# Mutating an antibody against an XRE family regulator

The target is an XRE family transcriptional regulator from Bacillota, possibly just one domain of it: MKGTLETIRIAKGYSQSEMARKLEIPTSTYYVYETGKRKVPMDIAEKVSKILGEDINDIFLPATFTVSKTKTNHTA

The starting binder is an antibody Fv: VH: EVQLQQSGAELVRPGASVKLSCTASGFTSTDSFSHWVKQRPEQGLEWIGRIDLGNGNTRYAPKFQDKATITADTSSNTAYLQLSSLTSEDTAVYYCTRADEGGVDLMSYWGQGTTLTVSS VL: DIQMTQTTSSLSASLGDRVTISCRASQDIDDVVNWYQQKPDGTVKLLIYYANNLQSGVPSRFSGSGSGTDYSLTISNLEQEDIATYFCQQDLGESYTFGGGTKVEIK

Folding the sequences together gives this model.
């Protein structure tokens, strides 16, 4: 039932309030992002990746999308 | 066990100011939020504002921006609501609240309420 | 600002009844709605947060449901201690706003 962002946040030892403060957003906004009720804006996703030290694709895309990640990196 | 204890009832004259207090027990950090809520007799609840105890940032409902000032003393675990230029419209019960530590900013715990009476 | 409407201001029910209290937001609030109980003595408690999450220590006869703009609080078996006024509240907007409340009384 836990999403990938929540799992990584907990593993890194961050509370929801800590994430919201670091992102400079309300905790309710962080909640709707973490639970997937609202799409995460790219600028927020980049900040989350930096805070957690994980690749955006590992946080926000299911494992089934990792196969196409290499093609995306080459087309930049 | 989390408990919020609010200061006692106040009877004040129009035009004065008052400062209400709310002391929390059962908290171990400043990673929390405190809110103030107004309720006039037989009426609903109105959110006044909140303070982020972790960084001191405040936010107010527009109606209260020129009426209310929220502060905190983290060393005593006490939040304050100051109301200025009192009128009969300020006669109400005022509640303080706290969020759980580290979580989302919910009004998880409520004080017993403080009755303010503004009499002309 | 986001308005919360509880069109039923009071209701009467019998012990053991299933009671449903409705709340409507003026816009989609992404399930960011909370429910509170205020007892006759003024005591206020959080019951449900973010539409359907039961607060710790709250009896399981309380549940929340809904999506979009329409939300409900349900008491599956009304007990004497449930005599209270119930408020919905959104915390997605710039200001937190409450519904007008629904008072529950025993017939």
């Amino acid at each position: 039932m836990k999403g990938t962002l929540e799992t990584i946040r907990i593993a890194k030892g961050y509370s929801q309030s800590e994430m919201a403060r670091k992102l400079e957003i309300p905790t309710s906004t962080y909640y709707v992002y973490e639970t997937g009720k609202r799409k995460v804006p790219m600028d927020i996703a980049e900040k989350v990746s930096k805070i957690l030290g994980e690749d955006i694709n590992d946080i926000f895309l299911p494992a089934t999308f990792t196969v196409s990640k290499t093609k995306t990196n080459h087309t930049a | 066990e989390v408990q919020l204890q609010q200061s006692g009832a106040e009877l004040v004259r129009p035009g004065a100011s008052v400062k209400l207090s709310c002391t929390a027990s059962g908290f171990t950090s400043t990673d929390s939020f405190s809110h103030w809520v107004k309720q006039r007799p037989e009426q609903g609840l109105e959110w006044i504002g909140r303070i982020d105890l972790g960084n001191g940032n405040t936010r107010y409902a527009p109606k209260f921006q020129d009426k209310a000032t929220i502060t905190a003393d983290t060393s005593s675990n006490t939040a304050y609501l100051q109301l200025s230029s009192l009128t009969s419209e300020d006669t109400a019960v005022y509640y303080c609240t706290r969020a759980d530590e580290g979580g989302v900013d919910l009004m998880s715990y409520w004080g017993q309420g403080t009755t303010l009476t503004v009499s002309s | 600002d986001i308005q919360m409407t509880q069109t039923t201001s009071s209701l009467s029910a019998s012990l053991g009844d299933r009671v449903t209290i409705s709340c409507r937001a003026s816009q989609d609030i992404d399930d960011v709605v909370n429910w509170y109980q205020q007892k006759p003595d003024g005591t206020v408690k959080l019951l449900i947060y973010y539409a359907n999450n039961l607060q710790s220590g709250v009896p399981s006869r309380f549940s929340g449901s809904g999506s979009g703009t329409d939300y409900s609080l349900t008491i599956s078996n009304l007990e004497q201690e449930d005599i209270a006024t119930y408020f919905c509240q959104q915390d997605l907007g710039e200001s937190y706003t409450f519904g007008g409340g629904t008072k529950v009384e025993i017939k």

The site spans the target's helical Ser17, Ala20, Arg21, Thr27, Ser28, Tyr31 and Val32, and its loop residues Ser15, Ile25, Pro26, Lys37 and Arg38. Antibody residues always carry VH or VL, and numbering is sequential along each chain.

All structures and binding effects here are model predictions, so experiments might disagree. Each step is compared with the parent, the best design up to that point.

## Step 1: VH D52E and VL D91A

Is this variant worth synthesizing for tighter binding? No, it is predicted to bind far worse.

In the parent, VH Asp52 in CDR-H2 forms a salt bridge with Arg21, and the backbone of VL Asp91 in CDR-L3 hydrogen-bonds to Ser28. The variant cannot be placed reliably on the target, and either mutation could be responsible.

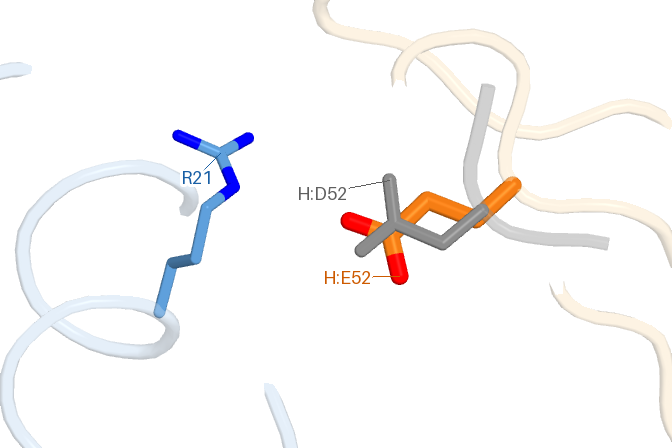
VH D52E beside Arg21, with the old side chain gray, the new one orange and target residues blue. The close-ups each come from a single predicted structure, whose polar contacts are dashed; a bond that most other predictions lack is treated as absent in the text.

## Step 2: VH D105H and VL N53R

Do these mutations damage binding? They do, and the predicted loss is large.

VH Asp105 in CDR-H3 rests against Thr27 and makes a backbone hydrogen bond to it, while VL Asn53 in CDR-L2 grazes Tyr31. Both replacements are bulkier, which may crowd the interface, but no dependable complex emerges to check this.

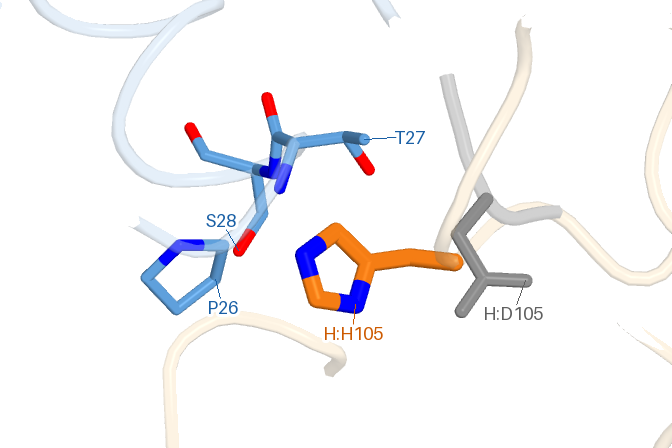
VH D105H, laid onto the parent's pose, with Pro26, Thr27 and Ser28.

## Step 3: VH G103L

Is complex formation favoured or disfavoured by VH G103L? Strongly disfavoured, according to the model.

VH Gly103 in CDR-H3 skims Gln16, Ser17 and Thr27. With leucine, the binding mode becomes uncertain. The loop probably needs glycine's small size or flexibility here.

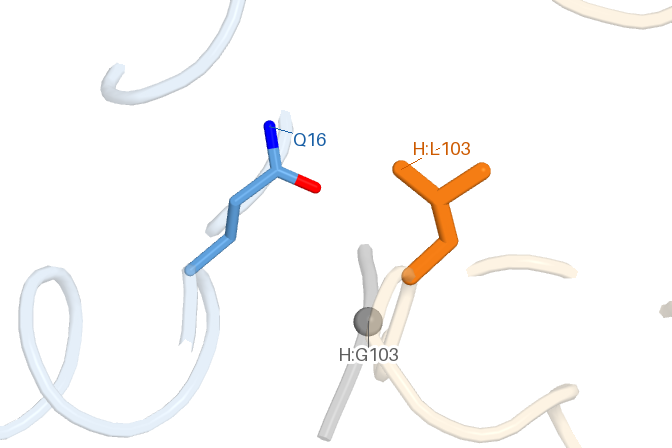
VH G103L, laid onto the parent's pose, with Gln16.

## Step 4: VH V104Y

Is VH V104Y worth making if the goal is tighter binding? Likely yes, as predicted binding improves.

This CDR-H3 position lies against Gln16, Thr27 and Tyr31 both before and after. The partners are the same, but the broad aromatic ring plausibly covers them better than valine does. This variant becomes the parent.

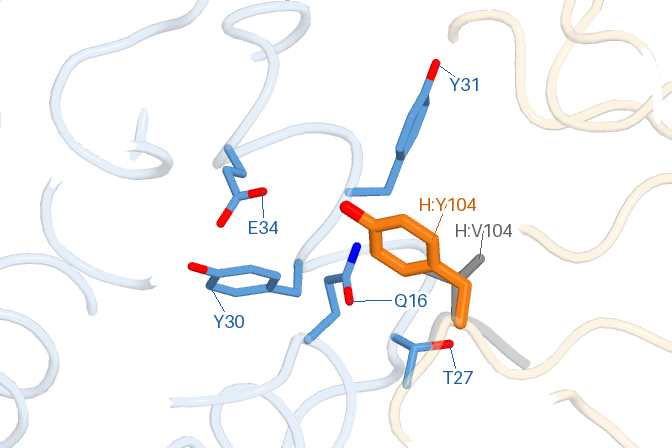
VH V104Y with Gln16, Thr27, Tyr30, Tyr31 and Glu34.

## Step 5: VH D31Y and VL D31W

Does this pair harm binding? It does, severely, in the prediction.

VH Asp31 in CDR-H1 hydrogen-bonds to Ser17 and forms a salt bridge with Arg21. VL Asp31 in CDR-L1 pairs with Lys37. The aromatic variant has no trustworthy placement, perhaps because both charge pairs disappear together.

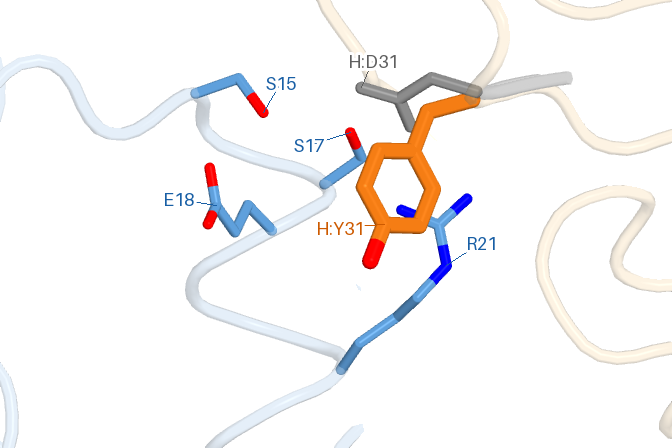
VH D31Y, laid onto the parent's pose, with Ser15, Ser17, Glu18 and Arg21.

## Step 6: VH G102N

Does VH G102N favour or disfavour the complex? The model disfavours it heavily.

VH Gly102 in CDR-H3 makes backbone-to-backbone hydrogen bonds with Gln16 and Ser17. Asparagine holds no lasting contact, and the antibody shifts: VH Phe33 loses Thr27, and VH Tyr104 loses Thr27 and Tyr31. Such a close backbone approach probably leaves little room for a side chain.

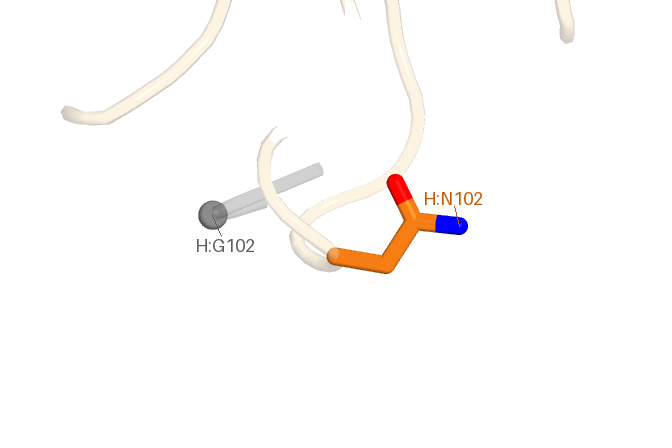
VH G102N, with the old binder laid onto the new pose.

## Step 7: VH G102N and VL V32T

Is this combination worth synthesizing? No, its expected binding is far weaker.

VL Val32 in CDR-L1 lightly contacts the target's Ser28 and Val32. Making it polar does not rescue VH G102N, and the antibody's position is now unresolved. The threonine's own effect is unknown.

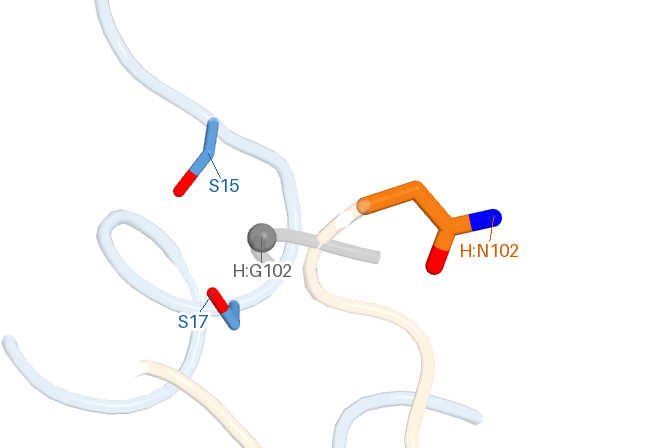
VH G102N, laid onto the parent's pose, with Ser15 and Ser17.

## Step 8: VH G54L

Does VH G54L damage binding? It doesn't; predicted binding improves.

VH Gly54 in CDR-H2 only brushes Arg21, whereas leucine settles against it. Arginine has a hydrocarbon stretch below its charged tip, which likely suits a nonpolar neighbour. The mutation joins VH V104Y in the parent.

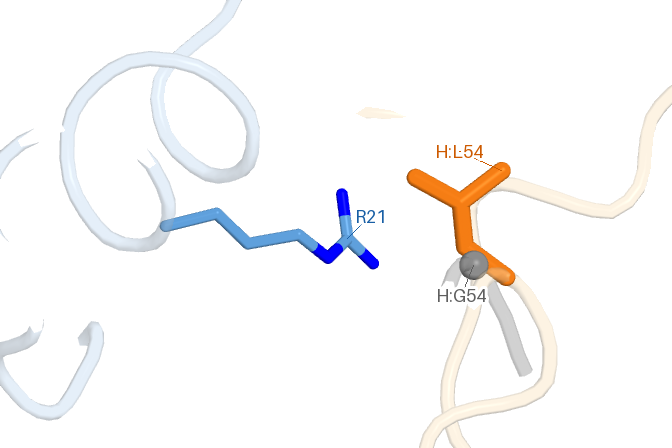
VH G54L beside Arg21.

## Step 9: VL Y50W and VL N53I

Is complex formation favoured by these CDR-L2 mutations? No, it is computed to be disfavoured.

VL Tyr50 sits against Ser28 and Tyr31, and tryptophan adds Thr27. Isoleucine at VL 53 presses more closely on Tyr31. Extra contact does not explain the decline, though both mutations remove polar groups that might matter.

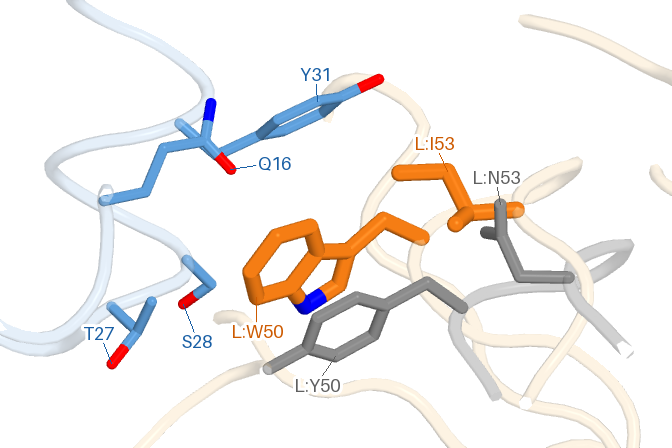
VL Y50W and VL N53I with Gln16, Thr27, Ser28 and Tyr31.

## Step 10: VH D31S

Is VH D31S worth making for tighter binding? No, the model expects weaker binding.

Serine gives up the Ser17 hydrogen bond and the Arg21 salt bridge, keeping only a faint contact with Arg21. VL Tyr50 also slips off Ser28. As in step 5, the negative charge seems valuable.

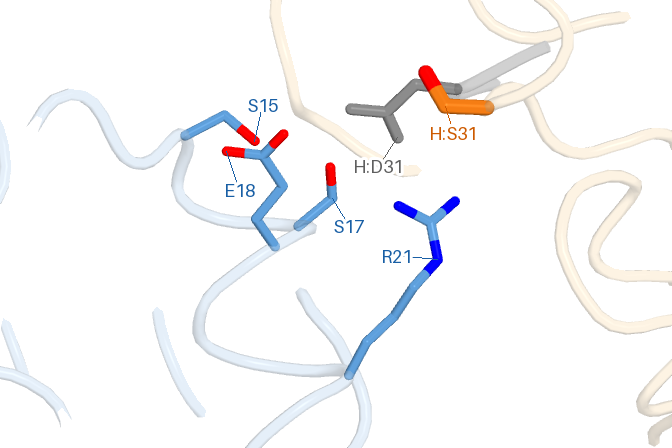
VH D31S with Ser15, Ser17, Glu18 and Arg21.

## Step 11: VL V32A

Does VL V32A hurt binding? It does; modelled binding suffers badly.

Alanine still grazes Ser28 but no longer reaches the target's Val32, and VH Gly102 loses a backbone hydrogen bond to Ser17. These changes look small for so large a drop. Valine may help seat the neighbouring loops.

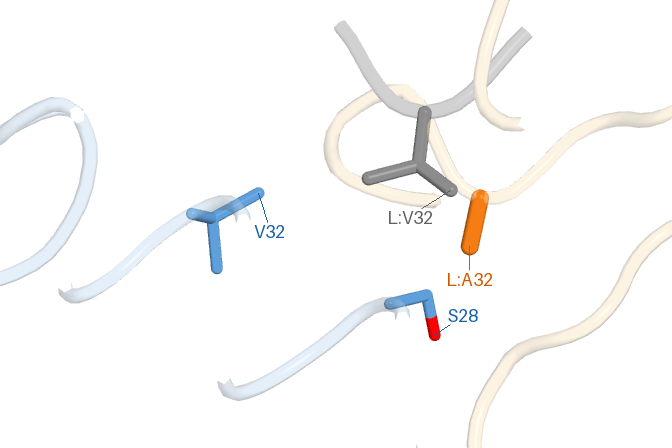
VL V32A with the target's Ser28 and Val32.

## Step 12: VL D91I

Is the complex favoured or disfavoured by VL D91I? Sharply disfavoured, the prediction says.

No convincing arrangement emerges, as with the pair containing VL D91A. VL Asp91 bonds to Ser28 through its backbone, so that contact alone does not explain the loss. Its side chain may support the shape of CDR-L3.

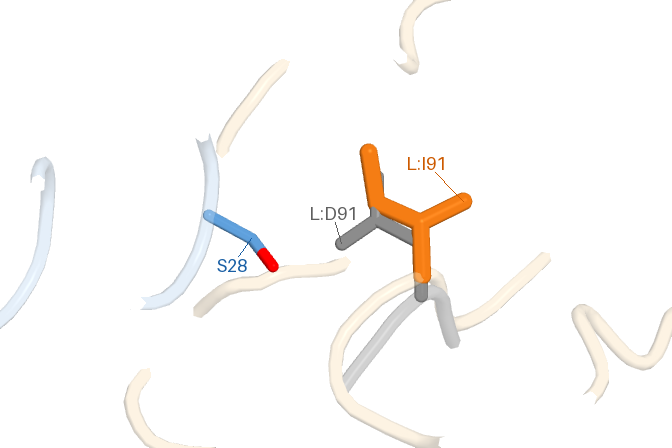
VL D91I beside Ser28.

## Step 13: VH Y104K

Is VH Y104K worth synthesizing? No, it is predicted to bind worse.

Lysine trades the ring's packing against Gln16, Thr27 and Tyr31 for a hydrogen bond to Gln16. VH Gly103 gains a backbone bond to Ser17, but VH Gly102 loses bonds to Ser15 and Ser17, and VH Phe33 leaves Thr27. As with valine, the comparison suggests that a broad ring fits better.

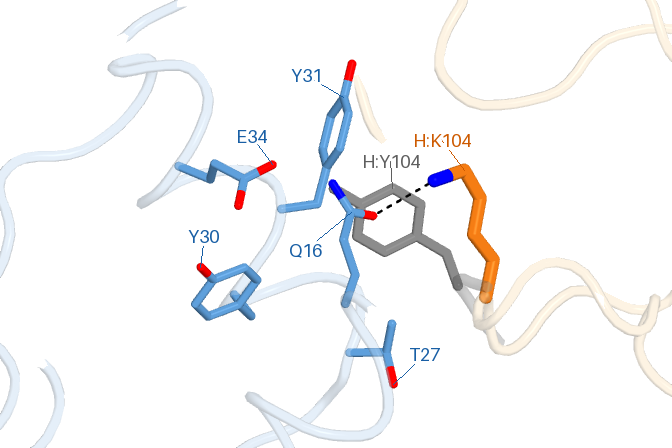
VH Y104K with Gln16, Thr27, Tyr30, Tyr31 and Glu34.

## Step 14: VH S32D

Does VH S32D damage binding? It does; computed binding weakens.

Both side chains at this CDR-H1 position only just reach Arg21, so no salt bridge forms. VH Asp31 now lies near Glu18, where like charges may repel. VH Phe33, VH Gly102 and VH Gly103 change contacts as in step 13.

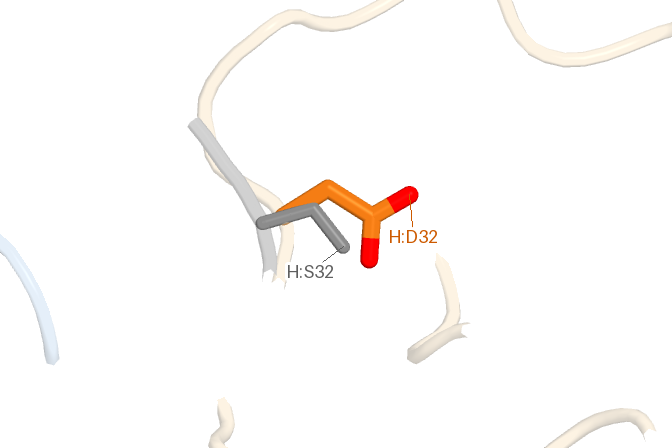
Close-up of VH S32D.

## Step 15: VH N55W and VL Y50F

Do these mutations favour complex formation? No, they disfavour it in the model.

Tryptophan at VH 55 in CDR-H2 turns a glancing contact with Arg21 into packing. Phenylalanine at VL 50 keeps Ser28 and Tyr31 but lacks tyrosine's hydroxyl. The contacts leave the loss unexplained, and neither mutation is isolated.

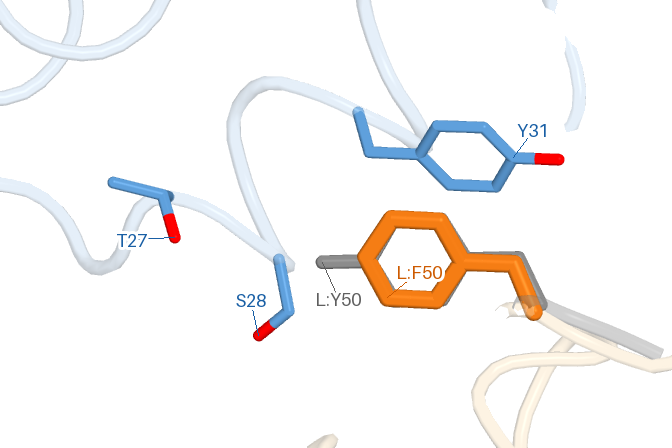
VL Y50F with Thr27, Ser28 and Tyr31.

## Step 16: VH L106R and VL D30E

Is this variant worth synthesizing for tighter binding? Likely yes, since it is predicted to bind better.

VH Leu106 in CDR-H3 has no stable target contact, while arginine just reaches Thr27. In CDR-L1, the longer VL Glu30 keeps the Arg38 salt bridge and also lies along that side chain.

VH Tyr104 gains packing against Ala20 and Arg21 and a backbone bond to Ser17. Meanwhile VH Asp31 loses Ser17, VH Phe33 loses Thr27, and VH Gly102 loses Ser15. Neither mutation can be credited alone, and both are kept.

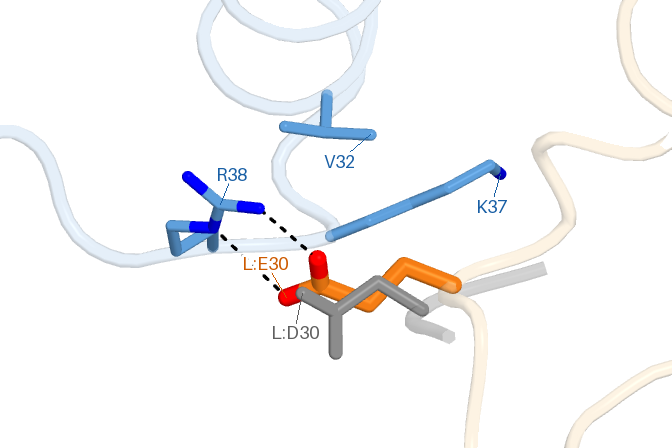
VL D30E with the target's Val32, Lys37 and Arg38.

## The resulting design

The best design carries VH G54L, V104Y and L106R, plus VL D30E. Its interface is confidently modelled, and it is predicted to bind far better than the start.

Its sequence is: VH: EVQLQQSGAELVRPGASVKLSCTASGFTSTDSFSHWVKQRPEQGLEWIGRIDLLNGNTRYAPKFQDKATITADTSSNTAYLQLSSLTSEDTAVYYCTRADEGGYDRMSYWGQGTTLTVSS VL: DIQMTQTTSSLSASLGDRVTISCRASQDIEDVVNWYQQKPDGTVKLLIYYANNLQSGVPSRFSGSGSGTDYSLTISNLEQEDIATYFCQQDLGESYTFGGGTKVEIK

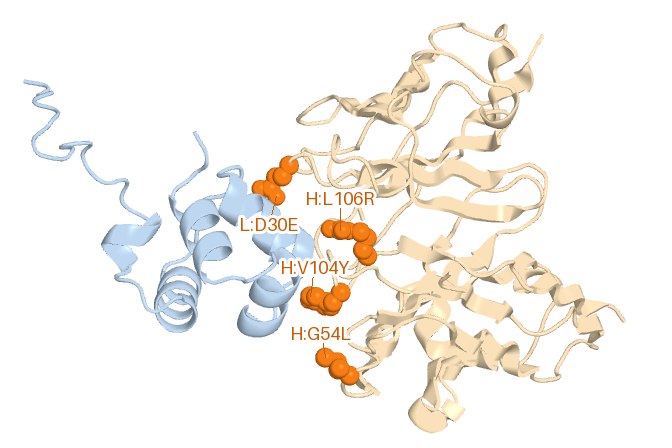
The whole complex, with the target pale blue, the binder pale orange and side chains that differ from the start as orange spheres.

## What this target wants

The predictions favour acidic side chains opposite the target's basic ones: VH Asp31 and VH Asp52 at Arg21, VL Asp31 at Lys37, and VL Glu30 at Arg38.

They also favour tyrosine at VH 104, which ends up against Ala20 and Arg21, hydrogen-bonded to Ser17 and the Ile25 backbone. Leucine helps at VH 54, although its Arg21 packing is not evident in the final complex.

VL Tyr50 covers Thr27, Ser28 and Tyr31. Around it, VH Asp105 hydrogen-bonds to Thr27, VL Asn53 to Tyr31 and the VL Asp91 backbone to Ser28, while VL Val32 supplies nonpolar bulk against Ser28.

The predictions argue against replacing the glycines at VH 102 and 103, shrinking VL Val32, making VL 91 hydrophobic, removing the charge at VH 31 or adding one at VH 32. More contact alone is no guarantee of better predicted binding.